# Shaping a nanobody against a putative zinc ribbon protein

A surface that mixes methionines and leucines with charged and polar side chains poses a double problem: a binder must cover the greasy groups without stranding the polar ones away from water. The site considered here, spread over helices and loops of a putative zinc ribbon domain-containing protein from Bacteroidota, was such a surface.

Target sequence: MENKIICQSCGMPLDTEAVKGTEKNGLKSNEYCKYCYEDGTFKNPKMNLEDMENNVKNQMKKLELHEYAIQKAVNILPALKRWKSN

Starting nanobody (VHH): QVQLVESGGGSVQAGGSLRLSCAASGRTFEEYWMAWFRQAPGKERENVAVIRWSDRTTYYAESVKGRFTISRDNAKNTVYLQMNSLKPEDTAVYYCAALGLIDFKGGNPDGKLYWGQGTQVTVSS

The predicted pose of the binder on its target:
Amino acid sequence: MENKIICQSCGMPLDTEAVKGTEKNGLKSNEYCKYCYEDGTFKNPKMNLEDMENNVKNQMKKLELHEYAIQKAVNILPALKRWKSN
Amino acid sequence: QVQLVESGGGSVQAGGSLRLSCAASGRTFEEYWMAWFRQAPGKERENVAVIRWSDRTTYYAESVKGRFTISRDNAKNTVYLQMNSLKPEDTAVYYCAALGLIDFKGGNPDGKLYWGQGTQVTVSS
Repeated sequence: MENKIICQSCGMPLDTEAVKGTEKNGLKSNEYCKYCYEDGTFKNPKMNLEDMENNVKNQMKKLELHEYAIQKAVNILPALKRWKSN
Repeated sequence: QVQLVESGGGSVQAGGSLRLSCAASGRTFEEYWMAWFRQAPGKERENVAVIRWSDRTTYYAESVKGRFTISRDNAKNTVYLQMNSLKPEDTAVYYCAALGLIDFKGGNPDGKLYWGQGTQVTVSS
């Protein structure tokens, strides 16, 4: 899928309603997944960019995906909305 | 919480084909990655193929690219592995696996890997 919406915190594809997080008013988020974001706030507010990079890497390693694919997924994180400021 | 049951293993001559099935039960798998792993005698378990449940994105080990195809049937909660052009080195116990993210306290997602019991595939020369 060329035009996927991805979580602006962890890079997870937001391709079904089930994976989307929620805004404070209860509506589904089009920017953040349910593992990162609920009720309008980040569920992991103390996590920094390095922590998220390590988490993504560790999840993909459980599936033994090729290192190139892992690095590609990790390399997009600094540009995501949550991390690119500051 | 998740049960995975493999079937379709057996014996086949080199060059033949087999189709493995993995029936998943217990939970909706919309957020899951499903995978086939295999373990040959005296070797470590290795990933063979992975499919993401929601968009069907696939990855294959180099040793099986072009010969094996992973697929799924949403209505049956079943993942398949079509194995063509089988070689003696494909002989192994094949395991279905599922990786689902777990929502820990504090919102630190982590994956839990669920395993089936395995099905034997034997390829004779």

All structures and outcomes below came from computer predictions of the interface, not from measurements. Residues are numbered sequentially along each chain rather than by an antibody scheme. Every substitution was made in the nanobody, and each design was compared with the baseline, the best design up to that point.

## 1. D110V

D110V was predicted to diminish binding. It replaced an acidic side chain in CDR3 with a branched, nonpolar one. Neither this design nor the starting nanobody could be placed reliably on the target, so no contact explained the result. The starting sequence remained the baseline.

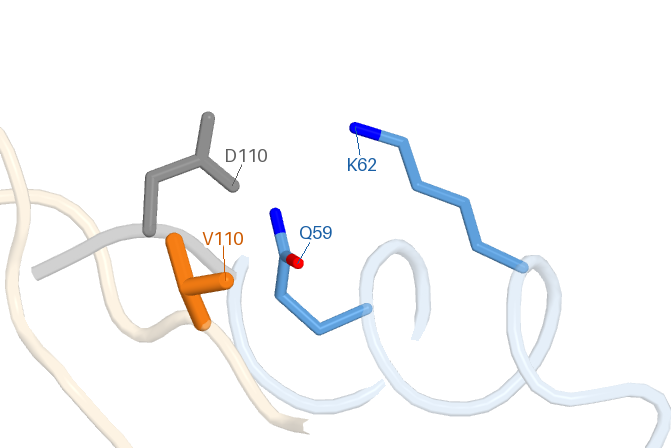
D110V is shown with the old side chain in gray, the new one in orange, and target residues Gln59 and Lys62 in blue. The close-ups each come from a single predicted structure, whose polar contacts are dashed; only those that persist from model to model count as bonds in the text.

## 2. D110S

D110S was also predicted to diminish binding and was dropped. Serine kept the position small and polar while removing its charge. Both replacements had lost the carboxylate, but with the binding mode unresolved, its role was unknown.

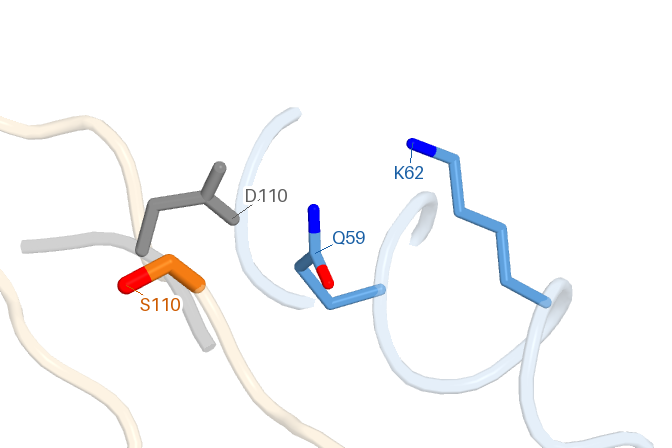
D110S is shown with target residues Gln59 and Lys62.

## 3. L99P

Predicted binding diminished with L99P, so the binder kept Leu99. Proline restricts the backbone and lacks an amide hydrogen, which might have disturbed CDR3, although the models were too uncertain to show this.

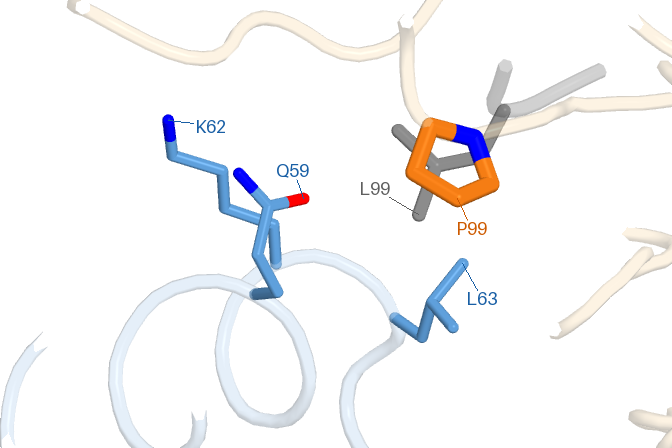
L99P appears with the target's Gln59, Lys62 and Leu63.

## 4. Y59N + D110R

Together, Y59N + D110R were predicted to diminish binding, and neither was kept. CDR2 traded an aromatic ring for a small amide, while a CDR3 charge was reversed. No dependable complex emerged, and the two effects could not be separated.

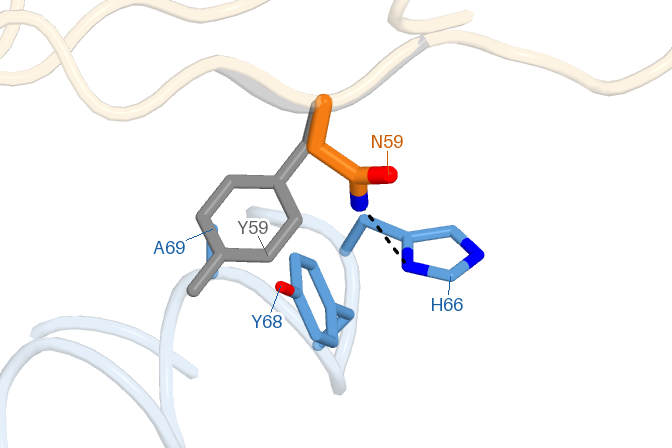
Y59N is shown with target residues His66, Tyr68 and Ala69, with the old binder overlaid on the new pose.

## 5. D103P + G106S

The pair D103P + G106S was predicted to diminish binding, leaving the baseline unchanged. Adding proline and removing glycine both narrow the shapes a loop can adopt, and CDR3 also lost a negative charge. Which of these mattered was unclear without a settled pose.

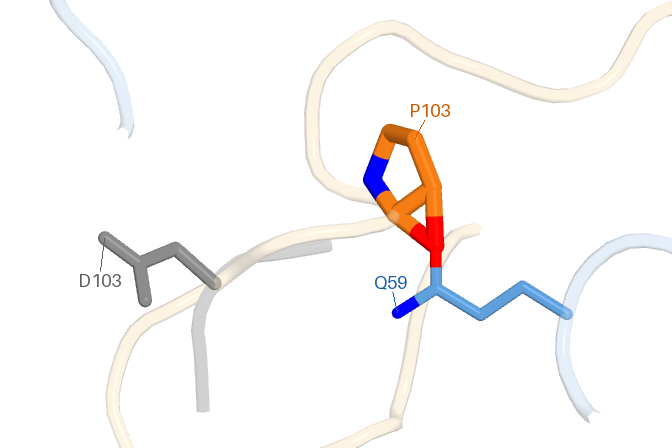
D103P is shown with target Gln59, with the old binder superimposed on the new pose.

## 6. L99Y

L99Y diminished predicted binding and was set aside. A larger aromatic side chain thus failed to improve on this CDR3 leucine, as proline had. That suggested a preference for leucine's shape, but there were no trustworthy contacts to confirm it.

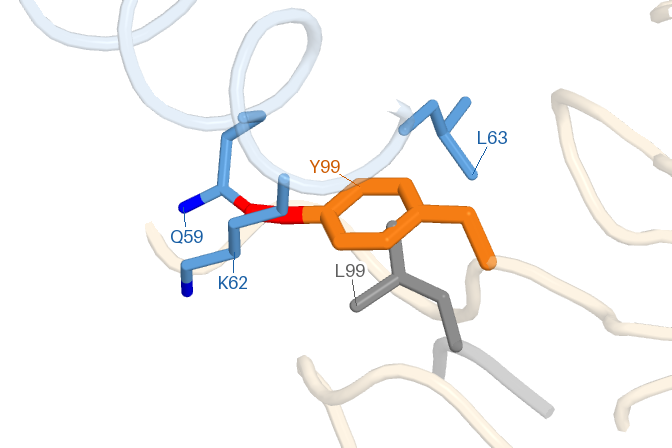
L99Y is drawn with target residues Gln59, Lys62 and Leu63.

## 7. V50Q + D110Y

V50Q + D110Y was predicted to diminish binding, so the starting sequence stayed in place. A polar amide replaced a small hydrophobic group in CDR2, and a ring replaced the CDR3 carboxylate. The nanobody's placement was again uncertain, leaving the loss unexplained.

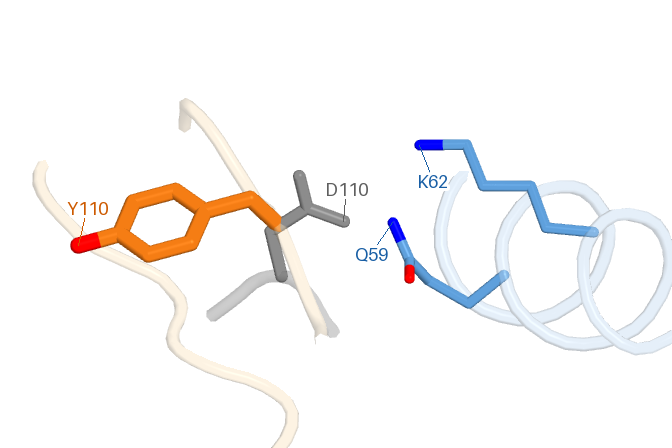
D110Y appears with target residues Gln59 and Lys62.

## 8. I102V

I102V was predicted to boost binding and became the baseline. With this CDR3 side chain shortened by one carbon, the nanobody took up a well-defined position on the target, which the Ile102 version had lacked.

The binder's Val102 only grazed the target's Asn55 and Gln59, so its own contacts hardly explained the gain. Perhaps the smaller residue, still hydrophobic and beta-branched, let the loop settle against the target's helix.

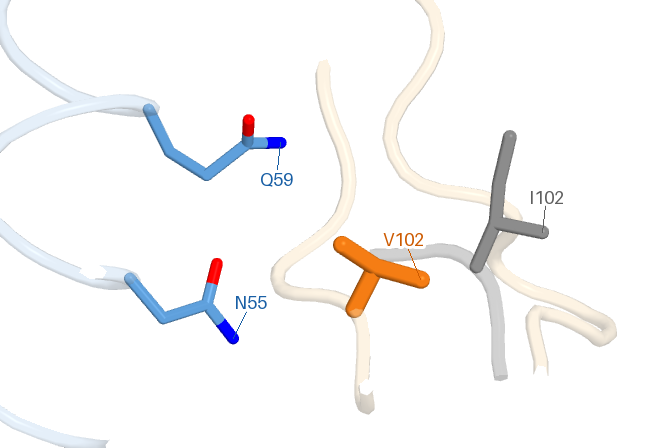
I102V is shown with target residues Asn55 and Gln59, with the old binder overlaid on the new pose.

## 9. A35G

A35G was predicted to diminish binding and was discarded. In CDR1, Ala35 had made light contact with the target's Leu63; with glycine, the complex became uncertain. The missing methyl group or the looser backbone may have weakened support for the binding face.

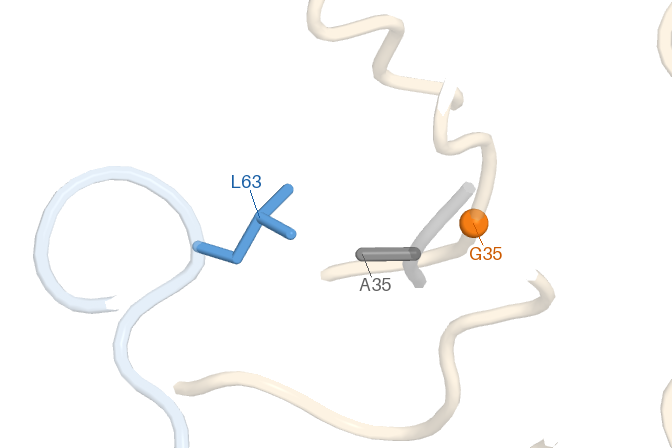
A35G is drawn with the target's Leu63.

## 10. F104Y + L113F

F104Y + L113F was predicted to diminish binding greatly, and both were dropped. In the baseline's CDR3, Phe104 had brushed target Asn44, while Leu113 lightly touched target Lys62 and Leu63. Adding a hydroxyl to one and enlarging the other left no reliable pose. Such slight contacts did not account for so large a loss, and neither substitution could be blamed alone.

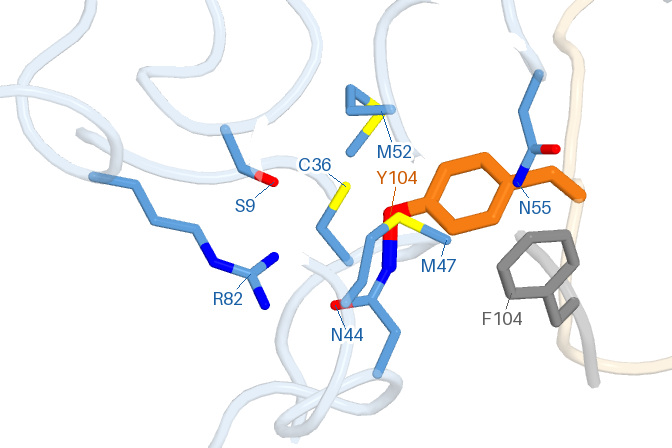
F104Y is shown with target residues including Asn44, Met47, Met52 and Asn55.

## 11. V50L + D55Y

Predicted binding diminished sharply with V50L + D55Y, so the baseline held. In CDR2, Val50 had rested against the target's Leu63 and Leu65, whereas Asp55 had no consistent partner on the target. The new design could not be placed with confidence. Crowding by the longer leucine was plausible, but the accompanying tyrosine might also have contributed.

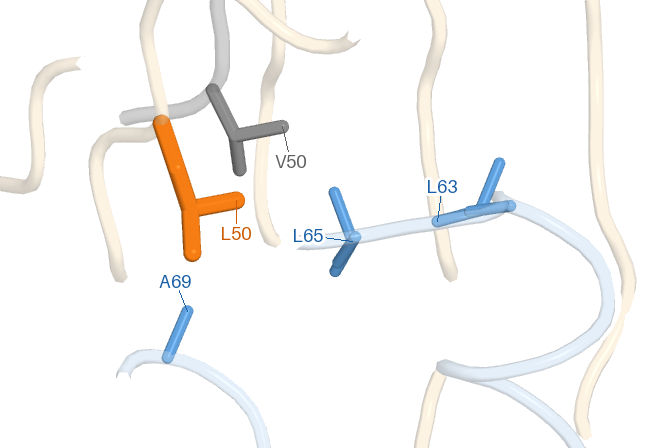
V50L appears with target residues Leu63, Leu65 and Ala69.

## 12. E30N + G111L

The combination E30N + G111L was predicted to diminish binding and was not retained. Glu30 in CDR1 had only skimmed target Thr16, but Gly111 in CDR3 had made backbone hydrogen bonds to target Gln59 and Lys62. The substitutions left the binding mode unresolved. Glycine lets a backbone approach closely, so leucine may have obstructed those bonds, though it was not tested alone.

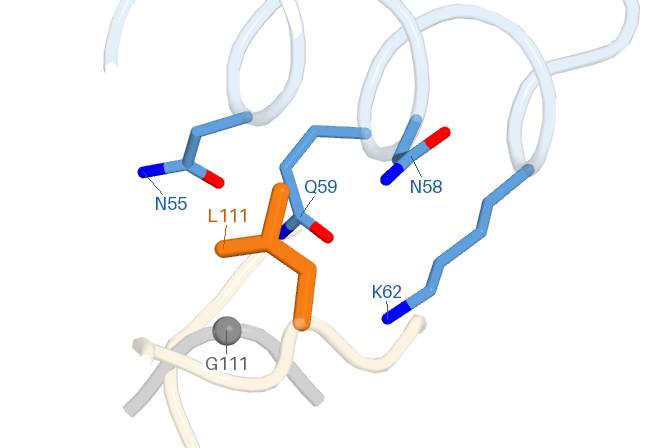
G111L is shown with target residues Asn55, Asn58, Gln59 and Lys62, with the variant overlaid on the earlier design's pose.

## 13. V50Y

V50Y was predicted to diminish binding greatly, and valine stayed. The binder's Val50 had nestled against target Leu63 and Leu65, whereas Tyr50 gave no dependable complex. Here the loss belonged to a single substitution, suggesting that the space beside these leucines suited a compact aliphatic group better than a bulky phenol.

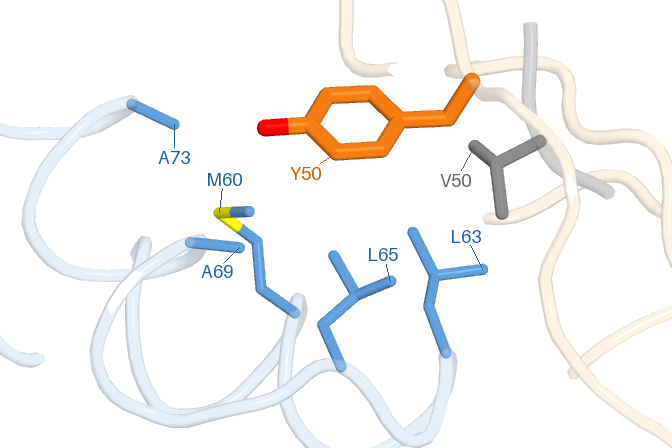
V50Y is drawn with target residues Met60, Leu63, Leu65, Ala69 and Ala73.

## 14. R52L

R52L was predicted to boost binding and joined I102V in the baseline. Arg52 in CDR2 had found no stable partner on the target, while Leu52 lay against target Pro13. A proline ring offers a nonpolar face and no countercharge, which probably explained the preference for leucine.

Other contacts shifted too. The binder's Trp33 gained packing against target Met12 and Gln59, and its Glu30 against target Ala18, although a backbone hydrogen bond between binder Asn47 and target Glu64 disappeared.

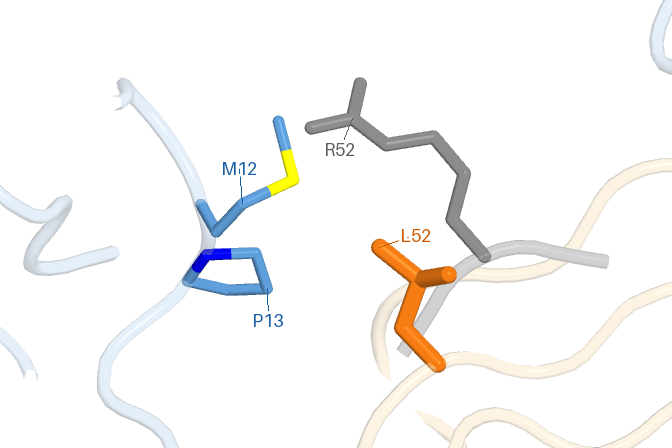
R52L is shown with the target's Met12 and Pro13.

## 15. V50Y

Repeated on the baseline containing Leu52, V50Y was again predicted to diminish binding greatly and was rejected. This time the contacts could be read: binder Tyr50 still met target Leu65 but lacked valine's packing against target Leu63.

Elsewhere, the binder lost Glu31's hydrogen bond to target Tyr35, Trp33's packing against target Gln59, and Glu30's against target Ala18. It gained a salt bridge from Arg45 to target Glu64, a hydrogen bond from Thr57 to target Asp15, and contact between Leu101 and target Met12. The large ring seemed to have shifted the interface, and the new contacts did not compensate.

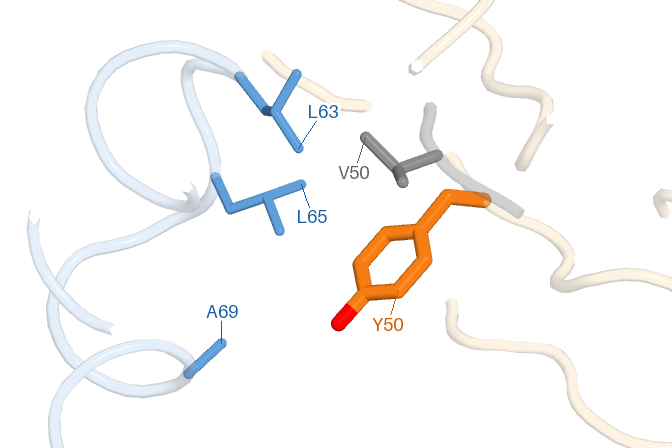
V50Y appears with target residues Leu63, Leu65 and Ala69.

## 16. S54G

With S54G, binding was predicted to diminish, so serine was retained. Ser54 in CDR2 had both packed against and hydrogen-bonded to target Asp15, which glycine scarcely reached. The binder's Arg56 also lost its packing against that aspartate and its salt bridge to target Glu2. A small hydroxyl is a good partner for a carboxylate, and this one probably helped position the neighboring part of the loop.

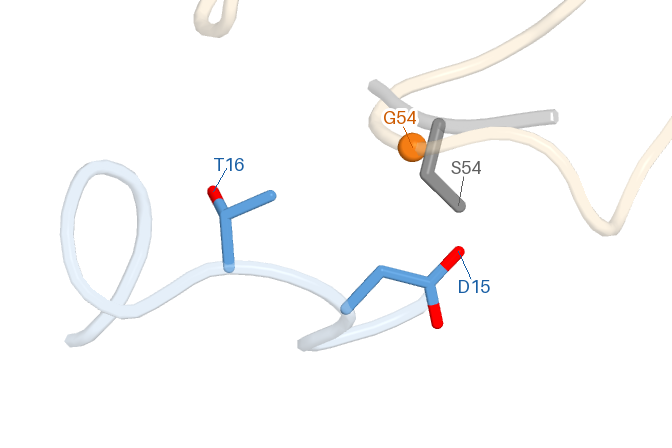
S54G is drawn with target residues Asp15 and Thr16.

## 17. L101Y + P109A

L101Y + P109A was predicted to boost binding greatly, and both CDR3 substitutions entered the baseline. The binder's Leu101 had lain against target Tyr35 and Gln59; Tyr101 kept these partners and also reached target Cys10 and Met12. Binder Pro109 had leaned on target Asn55, whereas Ala109 made no lasting contact.

The binder's Thr57 gained packing against target Pro13 and a hydrogen bond to target Asp15, and its Gly100 gained a backbone hydrogen bond to target Gln59. A salt bridge between binder Asp110 and target Lys62 was lost.

Aromatic rings pack well against sulfur-containing side chains, making the tyrosine an attractive explanation. Removing proline could also have relaxed the loop, however, so the credit belonged to the pair.

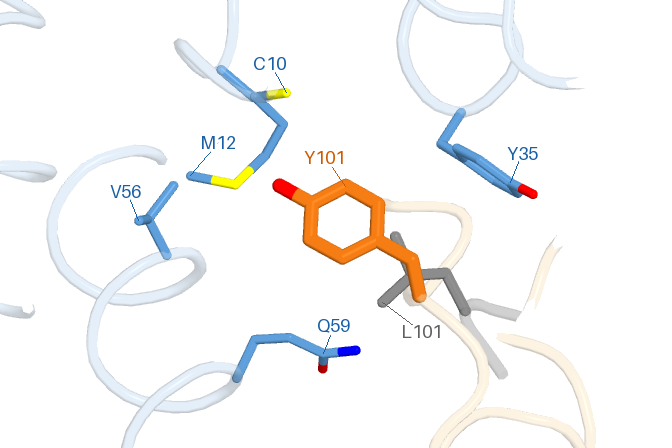
L101Y is shown with target residues Cys10, Met12, Tyr35, Val56 and Gln59.

## 18. E30H + Y59L

E30H + Y59L was predicted to diminish binding steeply, and neither was carried forward. In CDR1, Glu30 had grazed target Ala18 and Val19, while His30 held no steady contact. In CDR2, Tyr59 had spanned target Leu65 and Ala69, but Leu59 reached only the alanine.

The binder's Glu31 lost its packing and salt bridge with target Lys34, along with its hydrogen bond to target Tyr35. Meanwhile, binder Arg45 formed a salt bridge with target Glu64, and binder Leu113 packed against target Leu63 and Glu64. The nanobody may have tilted away from a useful polar anchor, through either substitution or both.

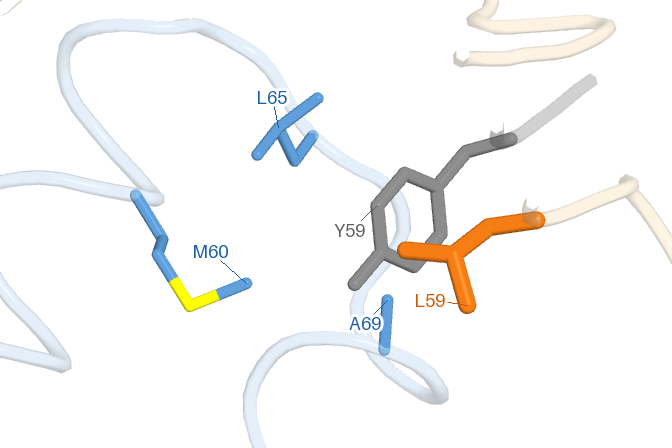
Y59L appears with target residues Met60, Leu65 and Ala69.

## The resulting nanobody

The best design carried R52L + L101Y + I102V + P109A. Together these were predicted to boost binding greatly over the start, with a confidently modelled interface.

Final sequence: QVQLVESGGGSVQAGGSLRLSCAASGRTFEEYWMAWFRQAPGKERENVAVILWSDRTTYYAESVKGRFTISRDNAKNTVYLQMNSLKPEDTAVYYCAALGYVDFKGGNADGKLYWGQGTQVTVSS

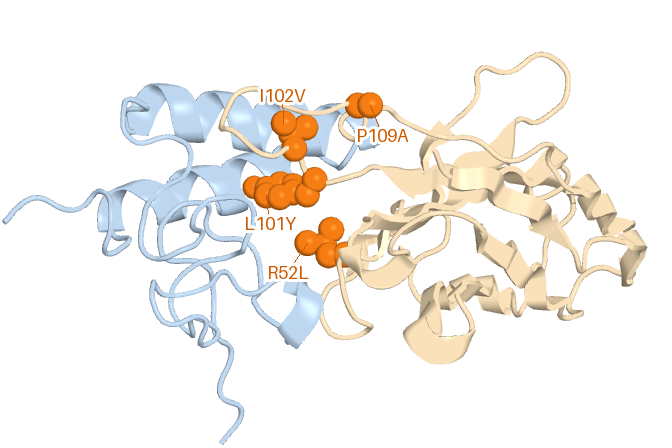
The whole final complex is shown with the target in pale blue, the binder in pale orange, and side chains that differ from the start as orange spheres.

## What this target wants from a binder

The predictions favored close nonpolar packing in two regions. Around target Leu63 and Leu65, the binder supplied Trp33, framework Phe37, Leu99, a compact Val50 and an aromatic Tyr59. Around target Cys10, Met12, Pro13 and Tyr35, it supplied an aliphatic Leu52 and the broad rings of Trp53 and Tyr101. Its Phe104 also covered target Met47, Met52 and Asn55. Within CDR3, valine was favored over isoleucine at 102, and Ala109 was supported only in combination with Tyr101.

The favored design also matched the target's polar groups. Binder Glu31 paired with target Lys34 and Tyr35, binder Asp103 with target Lys43, and the small hydroxyl-bearing Ser54 and Thr57 with target Asp15. The binder's Gly100 and Gly111 made backbone hydrogen bonds to target Gln59 and Lys62, respectively.

On the binder, the predictions argued most clearly against a bulky ring at 50, and also against an unpartnered arginine at 52 and glycine at 35 or 54. Enlarging Gly111 or shrinking Tyr59 looked unfavorable as well, though only in paired substitutions.